# Mutating a nanobody against a clostridial 8-oxo-dGTP diphosphatase

The surface this nanobody covers is made of exposed strand edges, a neighbouring helix and the C-terminal tail of its target, an 8-oxo-dGTP diphosphatase from Clostridia. Every structure and binding outcome here comes from computation, not measurement.

Target sequence: MKKEVFVSAGLIFENGKVFATRRGACKYPYVAHKYEFPGGKIERGESAQDCVKRELKEELDMDVKVGSLFAVERFEYPDFIINLSVYECERLSDFTLKEHEECAFFSPSELNESEFAPADKEILATIKRVFGE

Starting nanobody: QVQLQESGGGLVQAGGSLRLSCAASGSNTSISAAGWYRQAPGKEREFVAGILSNGNSRYADSVKGRFTISRDNDTVYLQMNSLKPEDTAVYYCAALVLRFGAGVYTDDYWGQGTQVTVSS

The two are predicted to dock like this:
Amino acid sequence: MKKEVFVSAGLIFENGKVFATRRGACKYPYVAHKYEFPGGKIERGESAQDCVKRELKEELDMDVKVGSLFAVERFEYPDFIINLSVYECERLSDFTLKEHEECAFFSPSELNESEFAPADKEILATIKRVFGE
Amino acid sequence: QVQLQESGGGLVQAGGSLRLSCAASGSNTSISAAGWYRQAPGKEREFVAGILSNGNSRYADSVKGRFTISRDNDTVYLQMNSLKPEDTAVYYCAALVLRFGAGVYTDDYWGQGTQVTVSS
């Protein structure tokens, strides 16, 4: 049976644009060098909301106010199943890349689904639909 | 089953105002994000406005300053002021809906549309 992981991520939407980060090298080639919504694995005894707050601070030195659940997605990768929960987040500070190879704020028309991690594609399609081009 | 229902369309003179509403039916649901689209005869459906649960919103350039998207927990609104004949279209609500049950699920929905006709 495939390992299941539980991940919490942040949707930061500012001035009509969505924040995303690009992963560097990692052991899974299908997500290496892909854009994603920043976040990470939920730790034992941690809420999904606390997880996204912690991960954004660790990965980006970014303080956020965690808002409502935006979307959930269950996606099967070759080596594991990801259970992704995405929360709306309000950025409260400047930030610095600490782990990702790059980041950007994208307008909906700039979102290229082929450059995003597969698990994020449905969420991306929804953002483009709700916020147009 | 979740359904989106638009209301508030109708006939109005140029320069007038209308307020559209979009509500999701179904128990244990909430709208996480929503938007309005419109389609005039012979044209492609186009984006009008969108809103997140935190109130962050975006507008097409053609409606900025005239239209306002807003929401409460269960209903999304589009206030349309200074209407022009070019705004004549069927207006569709689109929403990302969270469904709460044994687990949590997210699905996209479209309404059936409401006609807005602006006479010159």
């Amino acid at each position: 049976m495939k390992k299941e992981v539980f991940v919490s991520a942040g949707l930061i939407f500012e001035n009509g644009k969505v924040f995303a980060t690009r992963r560097g090298a990692c052991k899974y080639p299908y997500v290496a060098h892909k854009y994603e919504f920043p976040g990470g694995k939920i730790e034992r005894g941690e809420s999904a909301q606390d997880c996204v707050k912690r991960e954004l601070k660790e990965e980006l030195d970014m303080d956020v106010k965690v808002g409502s659940l935006f979307a959930v997605e269950r996606f099967e990768y070759p080596d594991f199943i990801i259970n992704l929960s995405v929360y709306e987040c309000e950025r409260l500070s400047d930030f610095t890349l600490k782990e990702h190879e790059e980041c950007a704020f994208f307008s909906p028309s700039e979102l290229n689904e082929s450059e995003f991690a597969p698990a994020d594609k449905e969420i991306l399609a929804t953002i483009k639909r709700v916020f147009g081009e | 089953q979740v359904q989106l229902q638009e209301s508030g369309g109708g006939l109005v003179q140029a320069g007038g105002s209308l307020r559209l509403s979009c509500a999701a039916s179904g128990s244990n649901t909430s709208i996480s994000a929503a938007g309005w689209y419109r389609q005039a005869p012979g044209k492609e459906r186009e984006f009008v406005a969108g809103i997140l649960s935190n109130g962050n919103s975006r507008y097409a350039d053609s409606v900025k300053g005239r239209f306002t998207i807003s929401r409460d927990n269960d209903t999304v609104y589009l206030q349309m002021n200074s209407l022009k004949p070019e705004d004549t279209a069927v207006y569709y609500c689109a929403a990302l809906v969270l469904r709460f049950g044994a687990g949590v699920y997210t699905d996209d929905y479209w309404g059936q549309g409401t006609q807005v006709t602006v006479s010159s």

Numbering runs sequentially along each chain, without an antibody scheme. Each round mutates the template, the best binder so far, and is compared with it.

## Round 1

Problem: Binder Ser53, in CDR2, hydrogen-bonds to target Glu88 through both backbone and side chain. What does S53G do?

Solution: Predicted affinity is higher, and Gly53 enters the template. Only the backbone bond remains. The hydroxyl seems dispensable, and glycine may let the loop settle more comfortably.

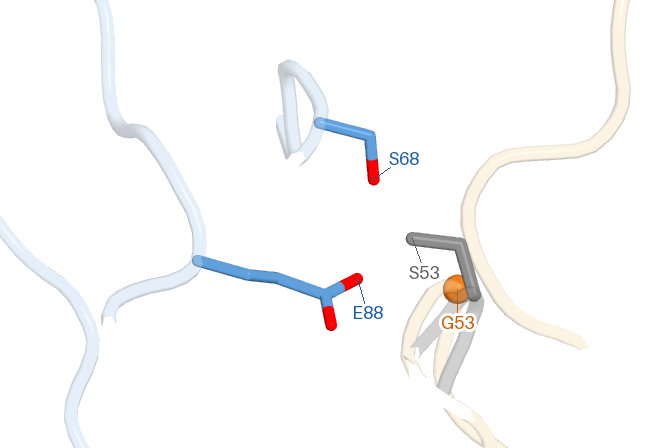
S53G near target Ser68 and Glu88, with the old side chain gray, the new orange and target residues blue. In every panel, a dashed line is a polar contact in that particular model; only those that persist from model to model count as bonds in the text.

## Round 2

Problem: Binder Ala34, in CDR1, grazes target Val130, while Thr106, in CDR3, rests on target Ala71 and hydrogen-bonds to the Val72 backbone. How does A34W+T106Y fare?

Solution: It underperforms badly in silico, and no reliable binding arrangement emerges. Either large ring might crowd the interface, but their effects cannot be separated.

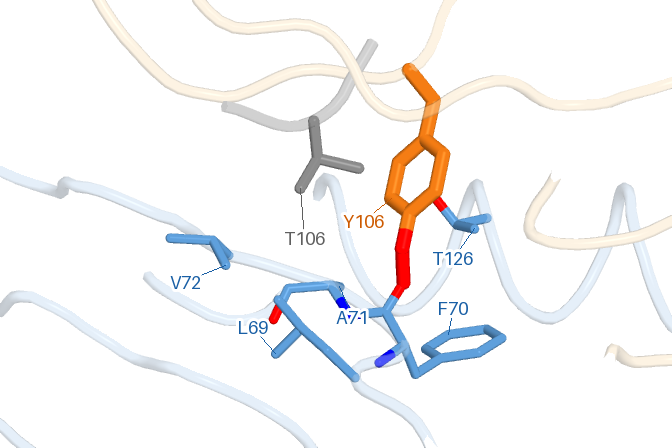
T106Y with target Leu69, Phe70, Ala71, Val72 and Thr126.

## Round 3

Problem: Binder Asn54, in CDR2, lies against target Glu88, bonding to it through backbone and side chain. What follows from N54L?

Solution: Computed binding goes up, and the mutation is kept. Leu54 retains the backbone bond and nestles against target Gly67, Glu88 and Cys89. This broader nonpolar contact probably outweighs the hydrogen bonds lost here and at binder Asn56.

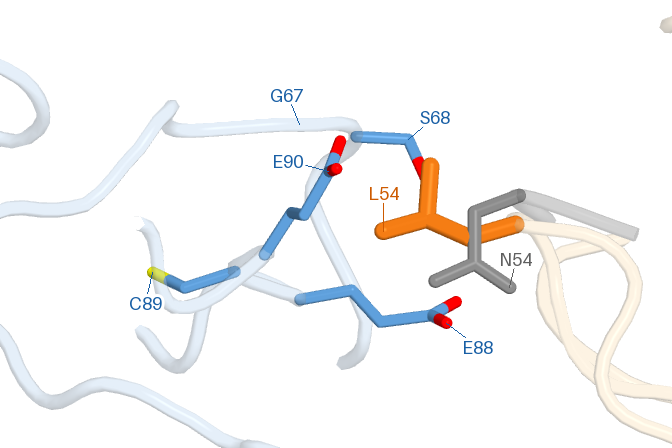
N54L with target Gly67, Ser68, Glu88, Cys89 and Glu90.

## Round 4

Problem: Binder Arg58, in CDR2, leans on target Phe131 and forms a salt bridge with Glu133. What happens when R58D reverses its charge?

Solution: Predicted affinity is essentially unchanged, so the template stands. Asp58 still touches Phe131 but loses the bridge. That pairing, with the target's last residue, may be too exposed to contribute much.

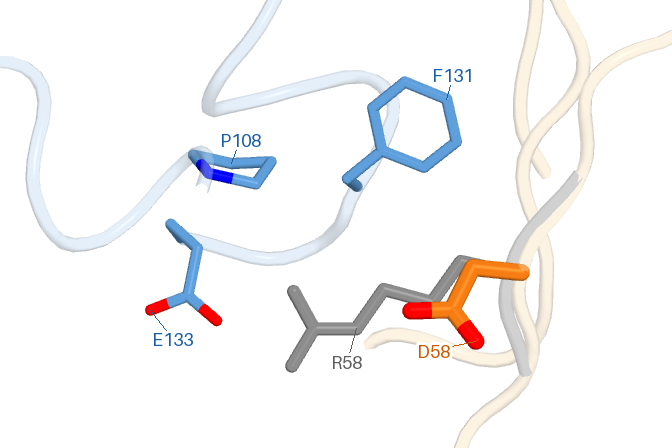
R58D with target Pro108, Phe131 and Glu133.

## Round 5

Problem: Binder Ala34 only brushes target Val130. What does A34R bring?

Solution: A large predicted loss. Arg34 finds no stable partner, and the binder shifts, giving up the bond from its Ser32 to the target Phe70 backbone. As with tryptophan, there may be too little room.

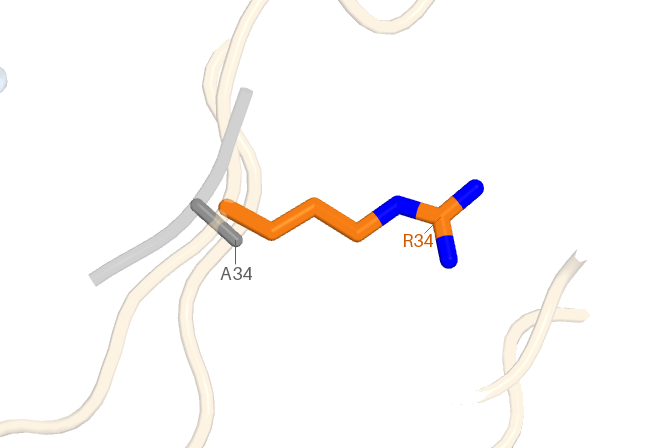
A34R, with the old binder overlaid on the new pose and no target residue near enough to draw.

## Round 6

Problem: Binder Arg58 contacts target Phe131 and Glu133. How does an aromatic ring, R58F, compare?

Solution: Computed binding drops sharply. Phe58 touches target Phe131 and Gly16. Aspartate also lost the salt bridge, without penalty, so the ring's bulk or nonpolar character is the likelier cause.

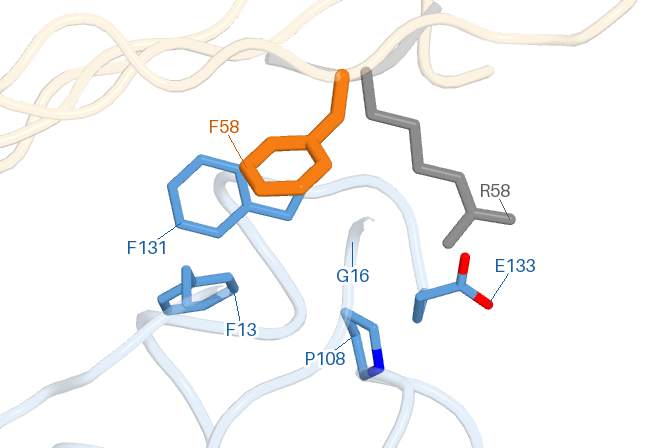
R58F with target Phe13, Gly16, Pro108, Phe131 and Glu133.

## Round 7

Problem: Binder Leu98, in CDR3, sits against target Leu69. What is the effect of L98Q?

Solution: It is expected to reduce affinity greatly. Gln98 still touches Leu69 and bonds to its backbone, but binder Ser32 loses target Phe70, and binder Tyr37 loses some contact with target Arg129. The new bond may come at the cost of fit elsewhere.

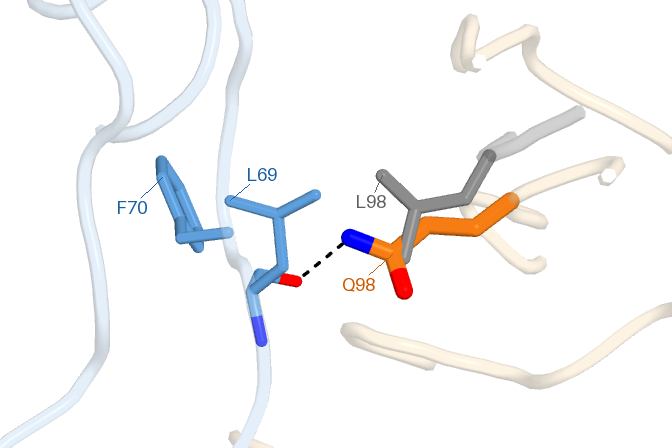
L98Q with target Leu69 and Phe70.

## Round 8

Problem: Binder Ser57, in CDR2, scarcely reaches target Phe131. Does S57A matter?

Solution: Computed binding holds level, and serine stays. Alanine is equally peripheral, which suggests the hydroxyl does little at the interface.

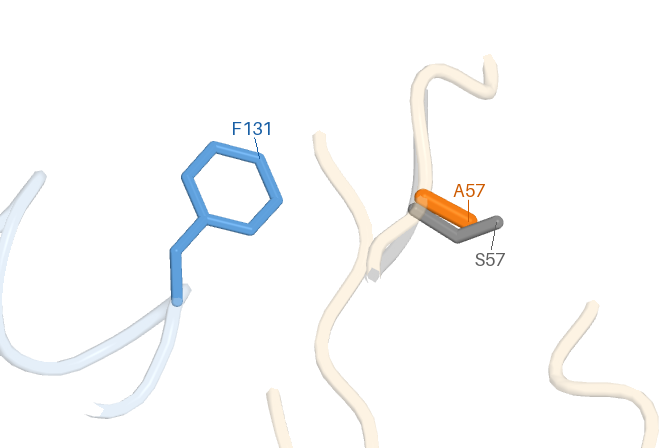
S57A with target Phe131.

## Round 9

Problem: Binder Arg58 meets target Phe131 and pairs with Glu133. What about the compact, branched side chain of R58V?

Solution: Predicted affinity is lower. Val58 keeps only the Phe131 contact. Valine is small, so bulk alone cannot explain the pattern, and this site may prefer a charged residue to a nonpolar one.

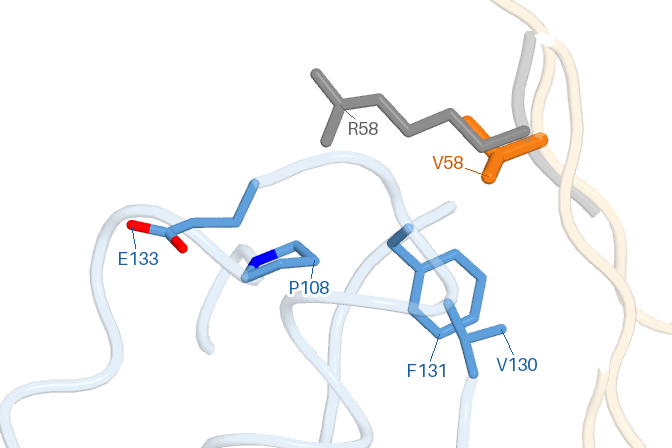
R58V with target Pro108, Val130, Phe131 and Glu133.

## Round 10

Problem: Binder Ser32, in CDR1, touches target Phe70 and hydrogen-bonds to its backbone. What does S32D do?

Solution: The design underperforms severely in silico, with no trustworthy placement on the target. Aspartate normally cannot donate a hydrogen bond as serine does, and its charge may be unwelcome near target Glu88.

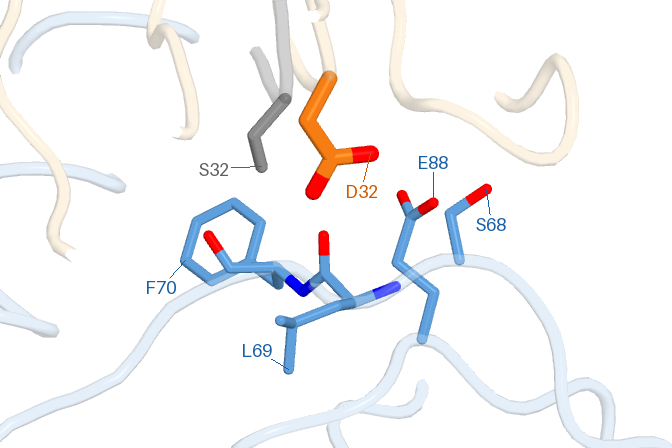
S32D with target Ser68, Leu69, Phe70 and Glu88.

## Round 11

Problem: Binder Leu52, in CDR2, lies against target Phe13 and Phe131. How does L52K fare?

Solution: Computed binding falls steeply, and the binder docks differently. Lys52 keeps Phe131 and bonds to the target Gly132 backbone, but leaves Phe13. A charge probably suits this aromatic patch poorly.

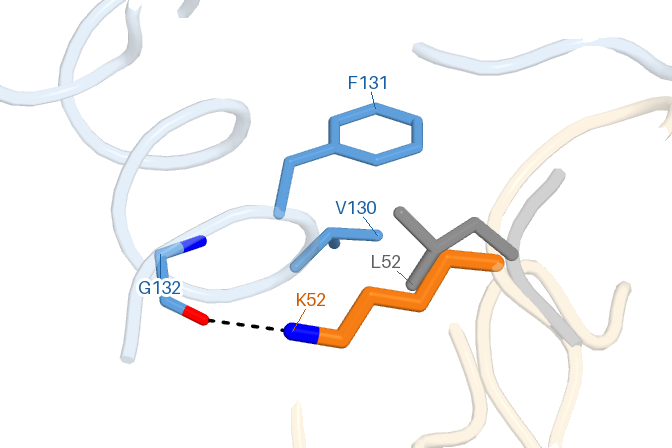
L52K with target Val130, Phe131 and Gly132, the old binder overlaid on the new pose.

## Round 12

Problem: Binder Arg58 adjoins target Phe131 and Glu133. What comes of R58Y, a ring with a polar tip?

Solution: The predicted loss is large. Like phenylalanine, Tyr58 touches target Gly16 and Phe131, and its hydroxyl finds no target partner. Rings seem ill-suited here, though the contacts do not show why.

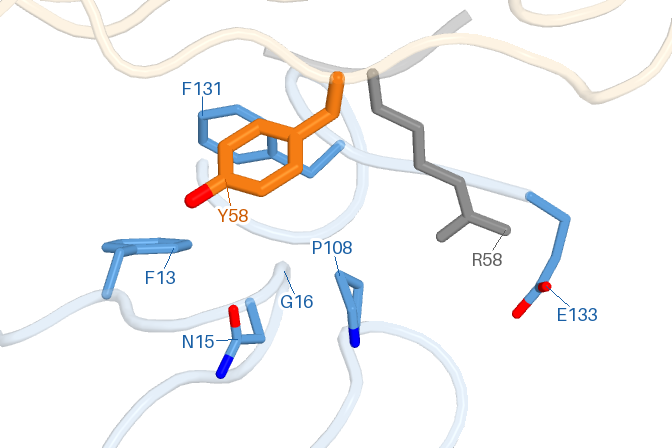
R58Y with target Phe13, Asn15, Gly16, Pro108, Phe131 and Glu133.

## Round 13

Problem: Binder Leu52 touches target Phe13 and Phe131. Binder Asp108, in CDR3, hydrogen-bonds to target Thr126 and forms a salt bridge with Arg129. What does L52H+D108Y do?

Solution: Predicted affinity is far lower. His52 trades Phe13 for a bond to target Glu88. Tyr108 still touches Arg129 but loses both polar links, and the binder's framework loses contacts too. Either mutation could be responsible.

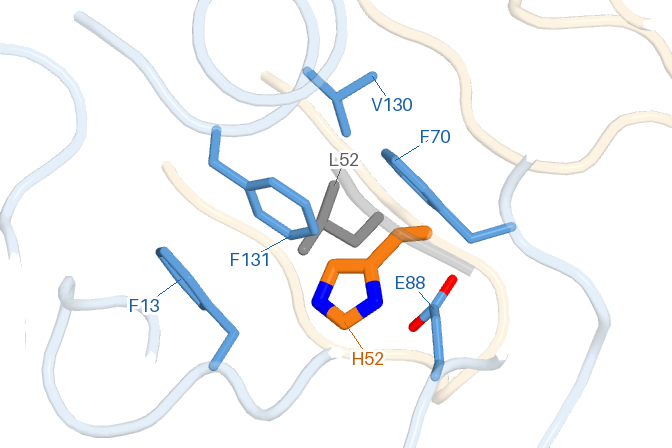
L52H with target Phe13, Phe70, Glu88, Val130 and Phe131.

## Round 14

Problem: Binder Leu98 rests on target Leu69. What happens with L98T?

Solution: Computed binding goes down a long way. Thr98 only skims target Leu69 and Phe70. Its short, branched side chain probably cannot cover Leu69, and contacts gained elsewhere do not compensate.

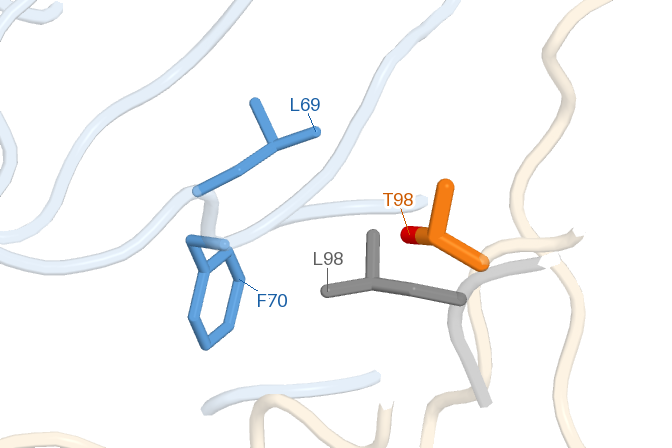
L98T with target Leu69 and Phe70.

## Round 15

Problem: In CDR3, binder Leu96 touches target Phe70 and Thr126, while binder Thr106 contacts target Ala71 and bonds to the Val72 backbone. How does L96K+T106S compare?

Solution: It outperforms the template in silico, and both mutations are carried forward. Lys96 runs along target Ala71 and Thr126, hydrogen-bonds to Thr126 and forms a salt bridge with Glu73. Ser106 keeps the Val72 bond but releases Ala71, perhaps making room for lysine. Neither is tested alone, so the credit belongs to the pair.

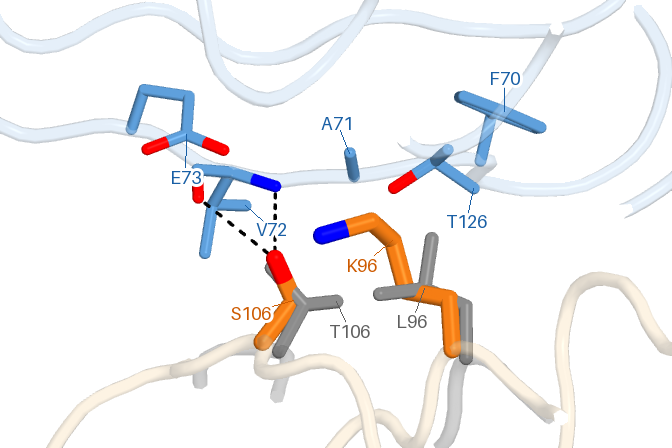
L96K+T106S with target Phe70, Ala71, Val72, Glu73 and Thr126.

## Round 16

Problem: Binder Ile51, in CDR2, lightly touches target Val130 and Phe131, and binder Leu98 meets target Leu69. What results from I51L+L98N?

Solution: Predicted affinity barely moves, and neither is adopted. Leu51 remains marginal. Asn98 keeps contact with Leu69 and bonds to the target backbone at Leu69 and Phe70. Its leucine-like shape may fit where glutamine and threonine do not, although I51L could also contribute.

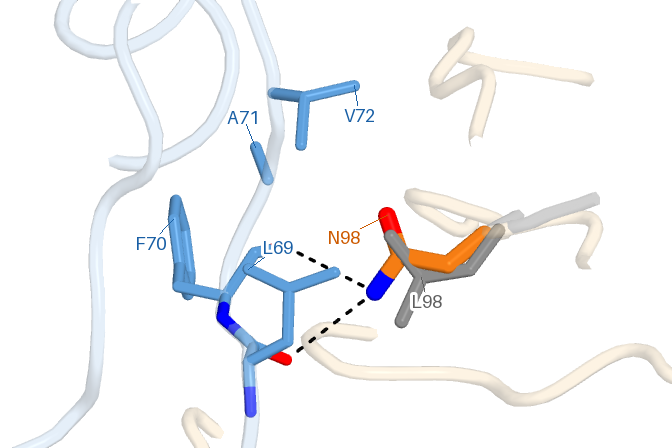
L98N with target Leu69, Phe70, Ala71 and Val72.

## Round 17

Problem: Binder Ala33, in CDR1, contacts target Phe70 and Val130, and binder Gly53 bonds to target Glu88 through its backbone. What does A33G+G53S do?

Solution: Computed binding is about the same, and the template is retained. Gly33 largely withdraws from both partners, Ser53 regains its side-chain bond to Glu88, and binder Lys96 loses its bridge to target Glu73. These changes may offset one another, and that bridge appears not to be essential.

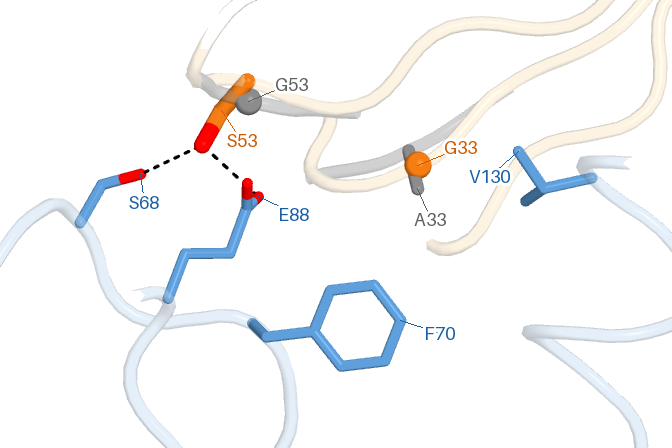
A33G+G53S with target Ser68, Phe70, Glu88 and Val130.

## Round 18

Problem: Binder Leu52 contacts target Phe13 and Phe131. What about the smaller side chain of L52V?

Solution: There is no clear predicted gain or loss, so leucine remains. Val52 touches both rings plus target Phe70, while binder Gly53 loses its bond to target Glu88. Set beside lysine and histidine, this suggests that nonpolar character matters more here than exact size.

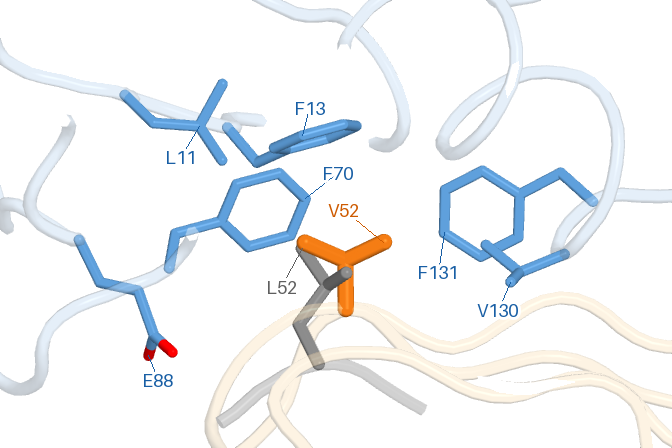
L52V with target Leu11, Phe13, Phe70, Glu88, Val130 and Phe131.

## The resulting design

The best design carries S53G+N54L+L96K+T106S. Its interface is confidently modelled, and its predicted affinity is far higher than the starting nanobody's.

Final nanobody: QVQLQESGGGLVQAGGSLRLSCAASGSNTSISAAGWYRQAPGKEREFVAGILGLGNSRYADSVKGRFTISRDNDTVYLQMNSLKPEDTAVYYCAAKVLRFGAGVYSDDYWGQGTQVTVSS

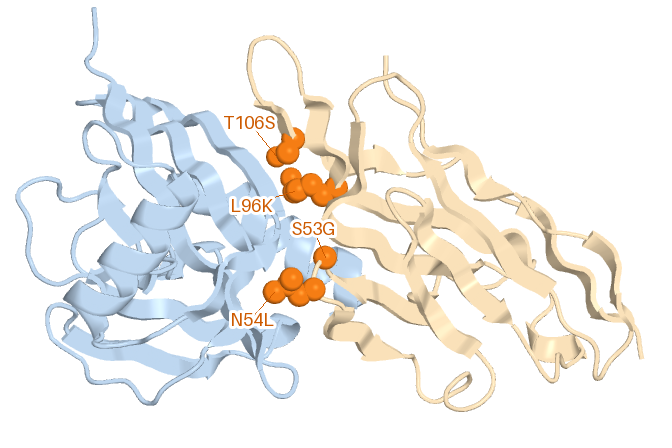
The whole final complex, with the target pale blue, the binder pale orange and side chains that differ from the start as orange spheres.

## What this target wants

The predictions favor nonpolar side chains in CDR2: leucine or valine at binder position 52, against target Phe13 and Phe131, and leucine at 54, against target Gly67, Glu88 and Cys89. Glycine suits position 53 between them.

Along the target strand from Leu69 to Glu73, they favor binder Ser32 and Ser106 bonding to the backbone, with Lys96, as Ser106's partner mutation, reaching target Glu73 and Thr126. Position 98 needs to cover target Leu69, with leucine or possibly asparagine.

At the helix, the favored design keeps binder Asp108 paired with target Arg129, which binder Tyr37 and Trp110 also contact, though none of the three is tested alone. Near the tail, binder position 58 does best with a charged residue, arginine or aspartate.

The predictions argue against bulk at binder position 34, aspartate at 32, lysine at 52, rings or valine at 58, and glutamine or threonine at 98. A new hydrogen bond does not appear worth having if it disturbs the surrounding fit.